User: The target is the competence protein TfoX from Pararhodobacter marinus, possibly just one domain of it: MASSAETVAFMREQLSGAGMVEAKRMFGEWGLYLDGKFIGVICDDTLYLKDLPGARAAFPEAETAPPYPGAKPALVASPLLDEPERLCRVARAVWDDLPVPRPKTPRKKP

The starting binder is a nanobody: QVQLQESGGGLVQAGGSLRLSCAASGSLSSFNSPGWYRQAPGKQREFVAISKKELNFYAGSVKGRFTISRDNAKNTVYLQMNSLEPEDTAVYYCNVKRGKTRYWGQGTQVTVSA

Predicted starting complex, target first:
């Protein structure tokens, strides 16, 4: 089941305080990217963020559920859509915990 | 001040339907993000549904079965629950946000028998 474009646009808006947010279609769902890292998915009008230690600490009451059958369980972040500042903190916490080969060097964005 | 009172809970067989109501003091048109949460015995309170800017968002476990709606003239938020399963058994709480403060109701018991 696909998410509506209106829902995806709203979710991007509520996340916009966290950085550069992109949503890319992925086989009946949307891949969610923050500053170039894959942080979660939008599936069936539901926002999911990767269940990583920082995000769990920032959102300890979160329900965990797979976005689709067989998927790795993720944090159901839809309750935070009315709290954009907290949503952004959780999204940044996901970003911070994602593996990178080396630390980012500070620089201006294009 | 906002006060919330839930009603419509009860005992229902699996596959059945219930409609929960949540009456609020004050105008819901001035409130953000009416929503529903539930708590089963021994579990943390979990998200069920919220409404924001005329968009509705649901927990994965209830998607397609539950519908949140509101009637601003009656100052009431609803949760229509269809195709109920025993796993839906819980106390259901409505809430609304006004400014930065979230107000909760007292809860209504929903019990779904096999």
């Amino acid at each position: 089941m696909a998410s509506s474009a209106e829902t995806v646009a709203f979710m991007r808006e509520q996340l916009s305080g966290a950085g550069m947010v992109e949503a890319k279609r992925m086989f009946g769902e949307w891949g969610l990217y923050l500053d170039g890292k894959f942080i979660g998915v939008i599936c069936d009008d539901t926002l999911y963020l990767k269940d990583l230690p920082g995000a769990r600490a920032a959102f300890p009451e979160a329900e965990t559920a797979p976005p689709y059958p067989g998927a790795k369980p993720a944090l159901v972040a839809s309750p935070l859509l009315d709290e954009p500042e907290r949503l952004c903190r959780v999204a940044r916490a996901v970003w911070d915990d994602l593996p990178v080969p080396r630390p980012k060097t500070p620089r201006k964005k294009p | 001040q906002v006060q919330l009172q839930e009603s419509g809970g009860g005992l229902v067989q699996a596959g059945g339907s219930l409609r929960l109501s949540c009456a609020a003091s004050g105008s819901l048109s001035s409130f953000n993000s009416p929503g529903w949460y539930r708590q089963a015995p021994g579990k943390q309170r979990e998200f069920v549904a919220i409404s924001k800017k005329e968009l509705n968002f649901y927990a994965g476990s209830v998607k397609g079965r539950f519908t949140i709606s509101r009637d601003n003239a009656k100052n009431t938020v609803y949760l229509q629950m269809n195709s109920l399963e025993p796993e839906d058994t819980a106390v259901y709480y409505c809430n609304v946000k006004r400014g930065k403060t979230r107000y909760w109701g007292q809860g209504t018991q929903v019990t779904v028998s096999a």

Where do they meet?

Advisor: On the target, the site spans a helical stretch from E6 to Q14, a patch from D44 to T46, and the acid-rich run from S78 to E85. The nanobody, numbered sequentially along its chain, faces the first with CDR2, reaches D44 with framework K63, and approaches D82 with all three CDRs. Every structure and every effect on binding here is computed, not measured.

User: What does S33T do in the binder's CDR1?

Advisor: It comes out behind the starting design in the prediction. S33 rests against the target's D82, and with threonine the complex cannot be placed reliably. The extra methyl group may crowd a tight spot.

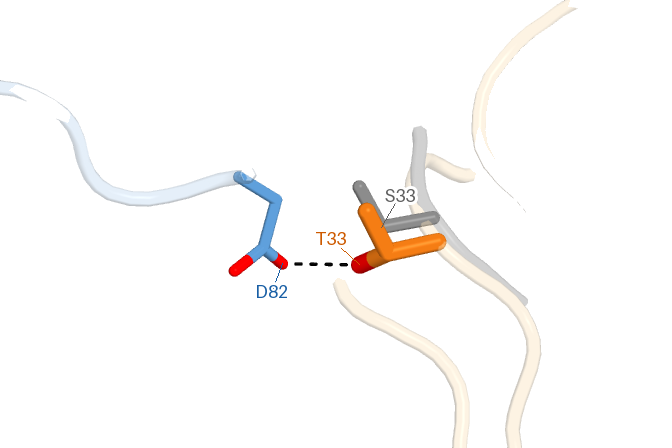
S33T beside the target's D82, with the old side chain gray, the new one orange and target residues blue. Only one of the repeated predictions is pictured each time, with dashes for its possible hydrogen bonds; the description keeps to bonds found in a majority of the models.

User: And L55F, in CDR2?

Advisor: This variant comes out ahead in the prediction and becomes the running best. Leucine touches the target's E6 and F10, while phenylalanine adds T7, and the binder's F57 picks up the target's S78. A broad ring probably covers this helix face better.

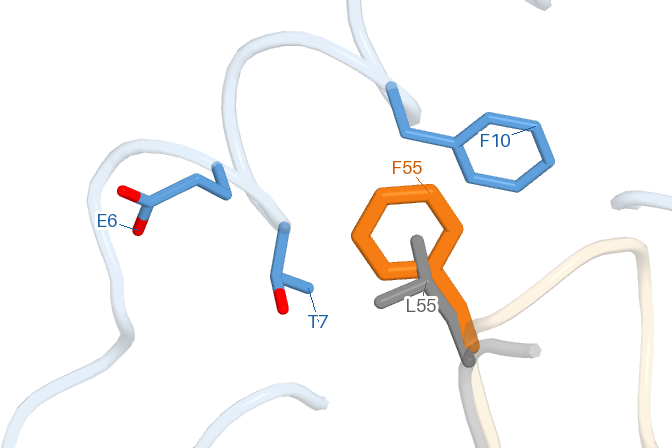
L55F with the target's E6, T7 and F10.

User: With F55 in place, what about S33N/R102Y?

Advisor: The prediction puts it far behind. In the running best, S33 touches the target's D82, and R102 in CDR3 forms salt bridges with D82 and E83. The variant has no dependable pose. Crowding at 33 or losing a positive charge beside acids could each be responsible.

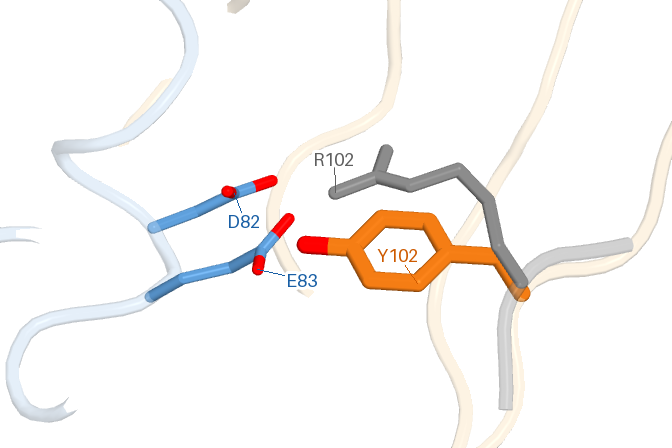
R102Y near the target's D82 and E83, with the variant laid onto the earlier design's pose.

User: How does S33Y/Y58R fare?

Advisor: It also lands far behind in the prediction, with no trustworthy placement. Y58 in CDR2 only grazes the target's T46, so I suspect the bulky tyrosine replacing serine against D82, though the mutations cannot be separated.

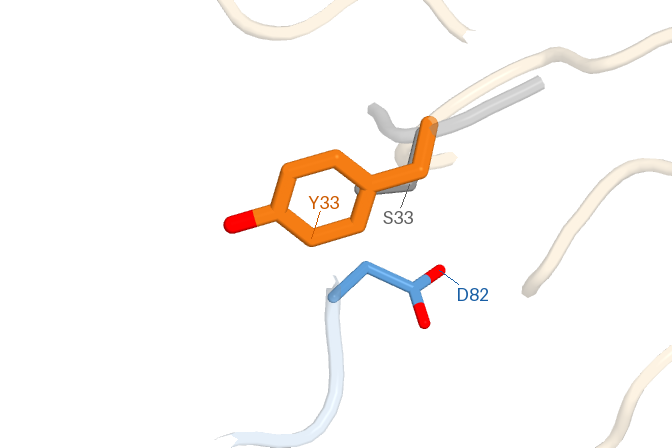
S33Y beside the target's D82.

User: What happens with K52F, in CDR2?

Advisor: It comes out ahead in the prediction and is carried forward. Lysine lies against the target's F10 and D82, and phenylalanine keeps both while reaching L81. A ring plausibly suits those hydrophobic neighbors, F10 and L81, better than a charged chain does. Nearby, the binder's S33 gains a hydrogen bond to D82, its I50 shifts from the target's P79 to D82, and its F57 loses touch with T7.

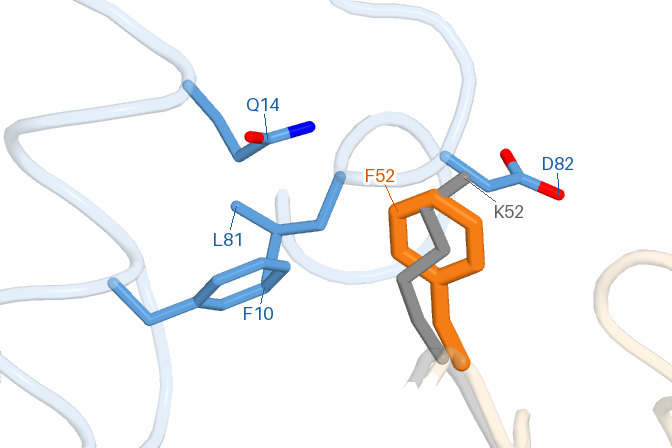
K52F among the target's F10, Q14, L81 and D82.

User: And I50L, in the same loop?

Advisor: The prediction places it ahead, making it the running best. Isoleucine touches the target's D82, whereas leucine spans both D82 and P79. The two are the same size, so the likely advantage is shape: leucine branches farther from the backbone.

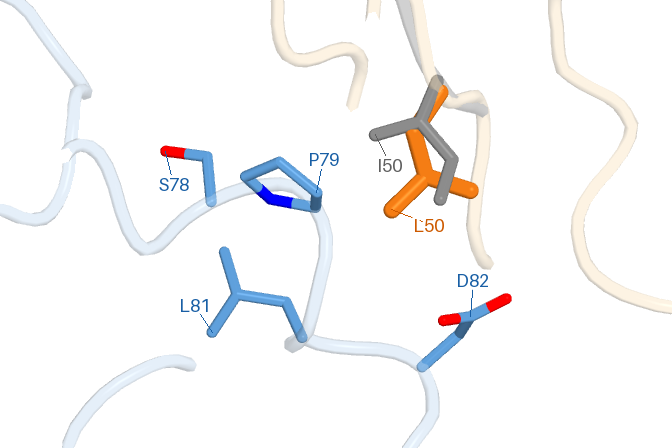
I50L with the target's S78, P79, L81 and D82.

User: What does K53I/F55M do to CDR2?

Advisor: It falls far behind in the prediction. Position 53 just brushes the target's F10 with either residue. Methionine at 55 keeps F10 but gives up E6 and T7, and the binder's F57 loses S78. Thinner coverage of the helix is a likely cause, although removing a lysine near an acidic surface may contribute.

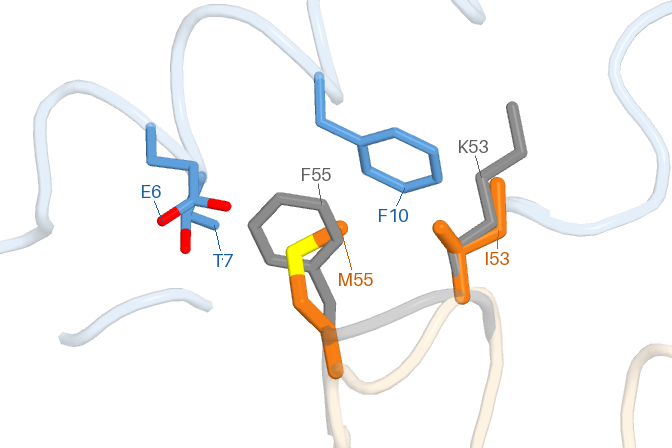
F55M and K53I with the target's E6, T7 and F10.

User: How about P34V/K97R, in CDR1 and CDR3?

Advisor: This pair comes out ahead in the prediction, and both mutations join the running best. Neither residue at 34 makes lasting contact with the target. Arginine at 97 keeps lysine's hydrogen bond to the backbone of the target's D82 and also lies against D82 and E83. Its broad, positive tip suits these acids, but valine could be helping indirectly through loop shape, so neither gets sole credit.

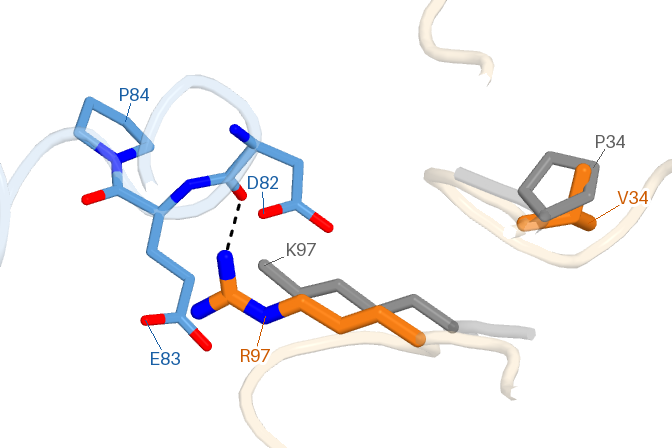
K97R and P34V with the target's D82, E83 and P84.

User: What about Y58F/R97M?

Advisor: The prediction has it about level, so the running best stands. Position 58 skims the target's T46 either way. Methionine at 97 loses the hydrogen bond and the contact with D82 but still leans on E83. Unless F58 compensates, that bond and the charge seem dispensable.

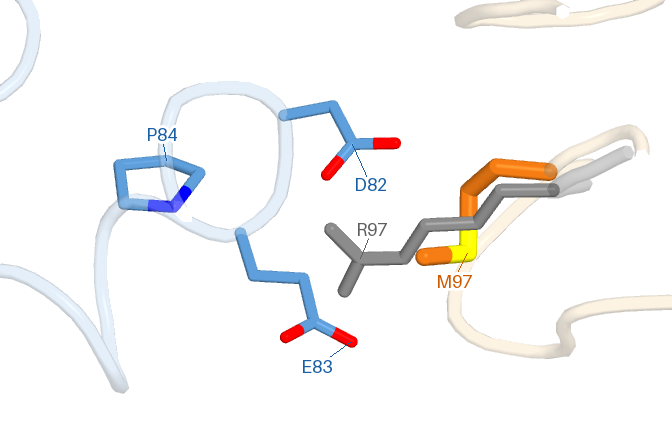
R97M with the target's D82, E83 and P84.

User: And F52H?

Advisor: It comes out roughly even in the prediction, and F52 stays. Histidine holds on to the target's F10 and D82 but not L81. This suggests that a modest flat ring is what counts here, more than the L81 contact itself.

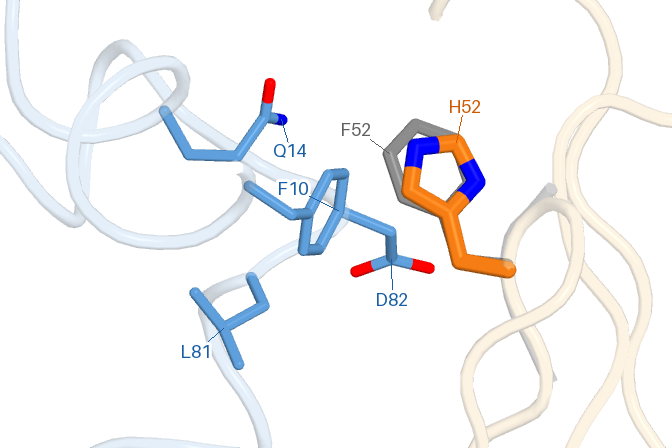
F52H among the target's F10, Q14, L81 and D82.

User: What does R97H do?

Advisor: It comes out behind in the prediction. Histidine keeps the hydrogen bond to the target's D82 backbone but no longer lies against D82 or E83, so the bond alone is evidently not enough. A long, flexible chain may fit better than a short ring.

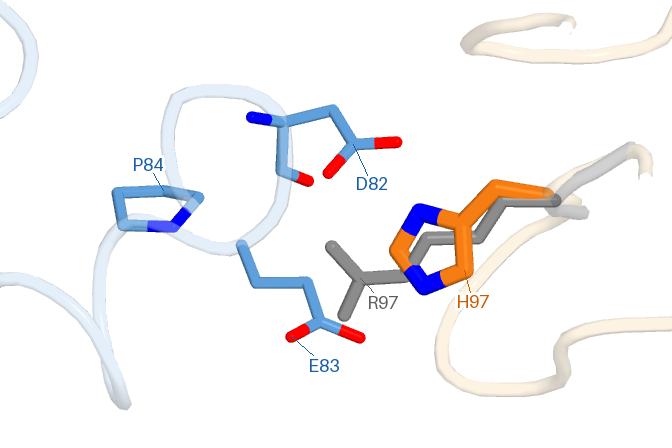
R97H with the target's D82, E83 and P84.

User: How does F52W/R102T fare?

Advisor: The prediction leaves it far behind, and no reliable pose emerges. Tryptophan may be too large for F52's place among the target's F10, L81 and D82, while threonine cannot make R102's salt bridges to D82 and E83. Either could account for the drop.

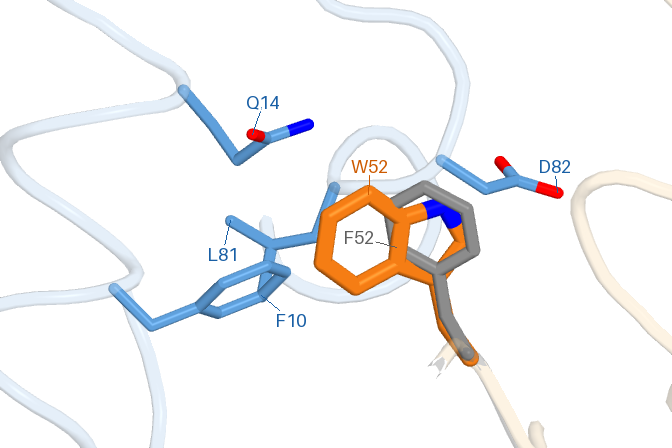
F52W near the target's F10, Q14, L81 and D82, with the variant laid onto the earlier design's pose.

User: What about F55I?

Advisor: That one ends up behind in the prediction. Isoleucine touches the target's F10 but loses E6 and T7. Alongside leucine and methionine, it suggests that a hydrophobic chain here needs the ring's breadth as well.

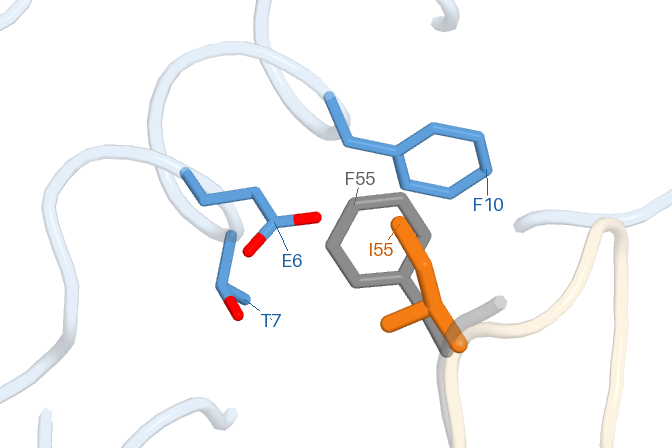
F55I with the target's E6, T7 and F10.

User: And its neighbor, with E54S?

Advisor: The prediction is essentially unchanged, and E54 stays. Neither side chain settles against the target, which probably explains why removing the charge matters so little.

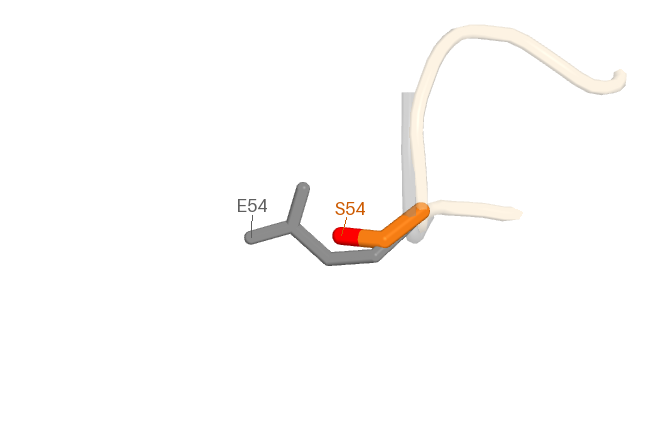
E54S, with no target residue close enough to be drawn.

User: What happens with F57L, also in CDR2?

Advisor: It slips behind in the prediction. Phenylalanine bridges the target's F10, M11 and L81, while leucine reaches only L81. The ring appears to fill a hydrophobic patch linking the two stretches of the site.

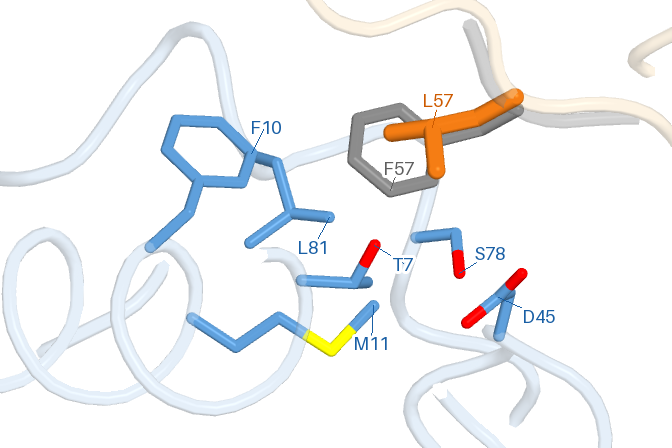
F57L with the target's T7, F10, M11, D45, S78 and L81.

User: What does S33T do on the present running best?

Advisor: It comes out far behind in the prediction. Like serine, threonine touches the target's D82 and hydrogen-bonds to it, so the contacts do not explain the loss. Strain from the added methyl is one possibility.

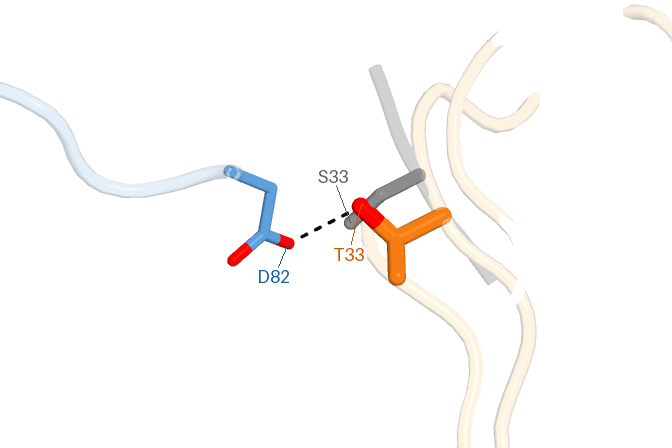
S33T beside the target's D82.

User: And R97K/K100N, both in CDR3?

Advisor: The prediction shows about a tie, so the running best is kept. Lysine at 97 retains the bond to the target's D82 backbone without arginine's snug contact with D82 and E83. Asparagine at 100 loses the salt bridge to E85. That bridge therefore looks optional, and arginine's part in the earlier gain remains uncertain.

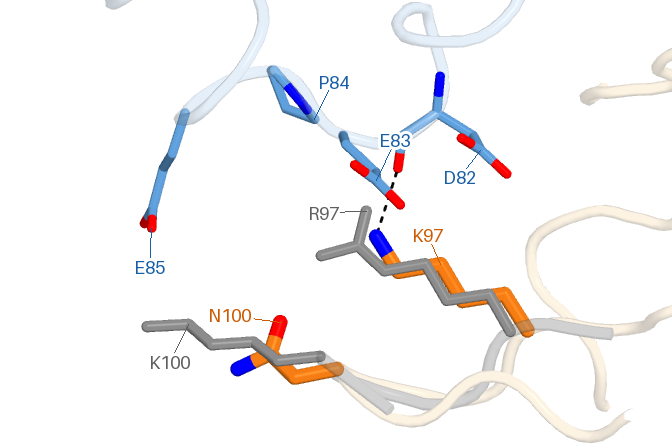
R97K and K100N with the target's D82, E83, P84 and E85.

User: How about S33V?

Advisor: The prediction puts it far behind. Valine still touches the target's D82 but has no hydroxyl to bond with it. Since threonine keeps the bond and also suffers, added bulk is probably part of the cost.

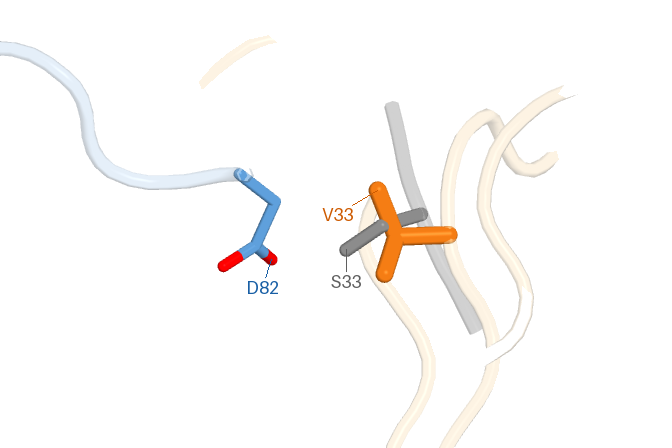
S33V beside the target's D82.

User: And S33K?

Advisor: It too comes out far behind in the prediction. Lysine touches the target's D82 but loses serine's hydrogen bond and forms no salt bridge. The binder's R97 gains a salt bridge to D82 as R102 loses its own. Even a complementary charge seems unable to make up for the extra size.

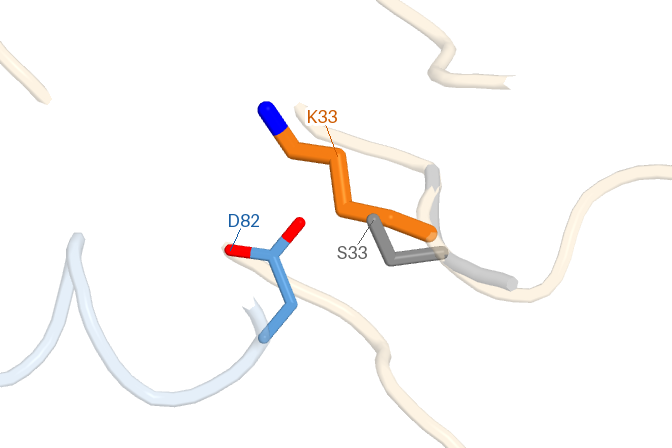
S33K beside the target's D82.

User: Which design is best overall, and what does this target want from a binder?

Advisor: The best carries P34V/I50L/K52F/L55F/K97R. It comes out far ahead of the start in the prediction, with a confidently modelled interface: QVQLQESGGGLVQAGGSLRLSCAASGSLSSFNSVGWYRQAPGKQREFVALSFKEFNFYAGSVKGRFTISRDNAKNTVYLQMNSLEPEDTAVYYCNVRRGKTRYWGQGTQVTVSA

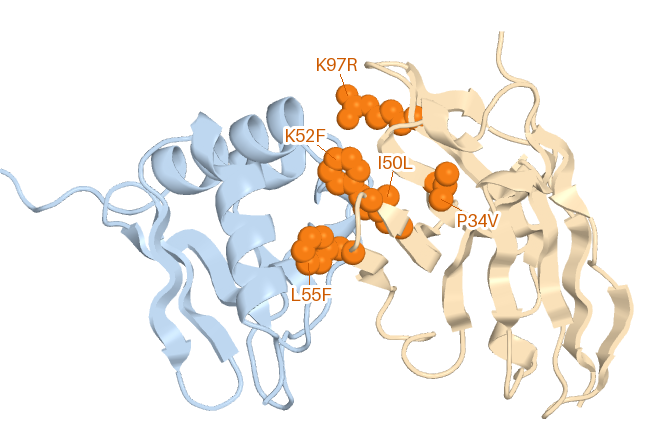
The whole final complex, with the target pale blue, the binder pale orange and side chains that differ from the start as orange spheres.

The predictions favor aromatic CDR2 side chains around the target's F10. Phenylalanine at 55 covers E6, T7 and F10, and at 57 it joins F10 and M11 to L81. Position 52 takes phenylalanine or histidine, and leucine at 50 spans P79 and D82.

Around the target's D82, they favor a small hydrogen-bonding serine at 33 and a long side chain at 97, not necessarily charged. R102, paired with D82 and E83, looks worth keeping, though it is only ever changed alongside another mutation. Framework F47 and K63 contact the target's P79 and D44 but are untested, and the binder's positions 54, 58 and 100 appear more tolerant.

The predictions argue against anything larger than serine at 33, aliphatic replacements for the rings at 55 and 57, and histidine at 97.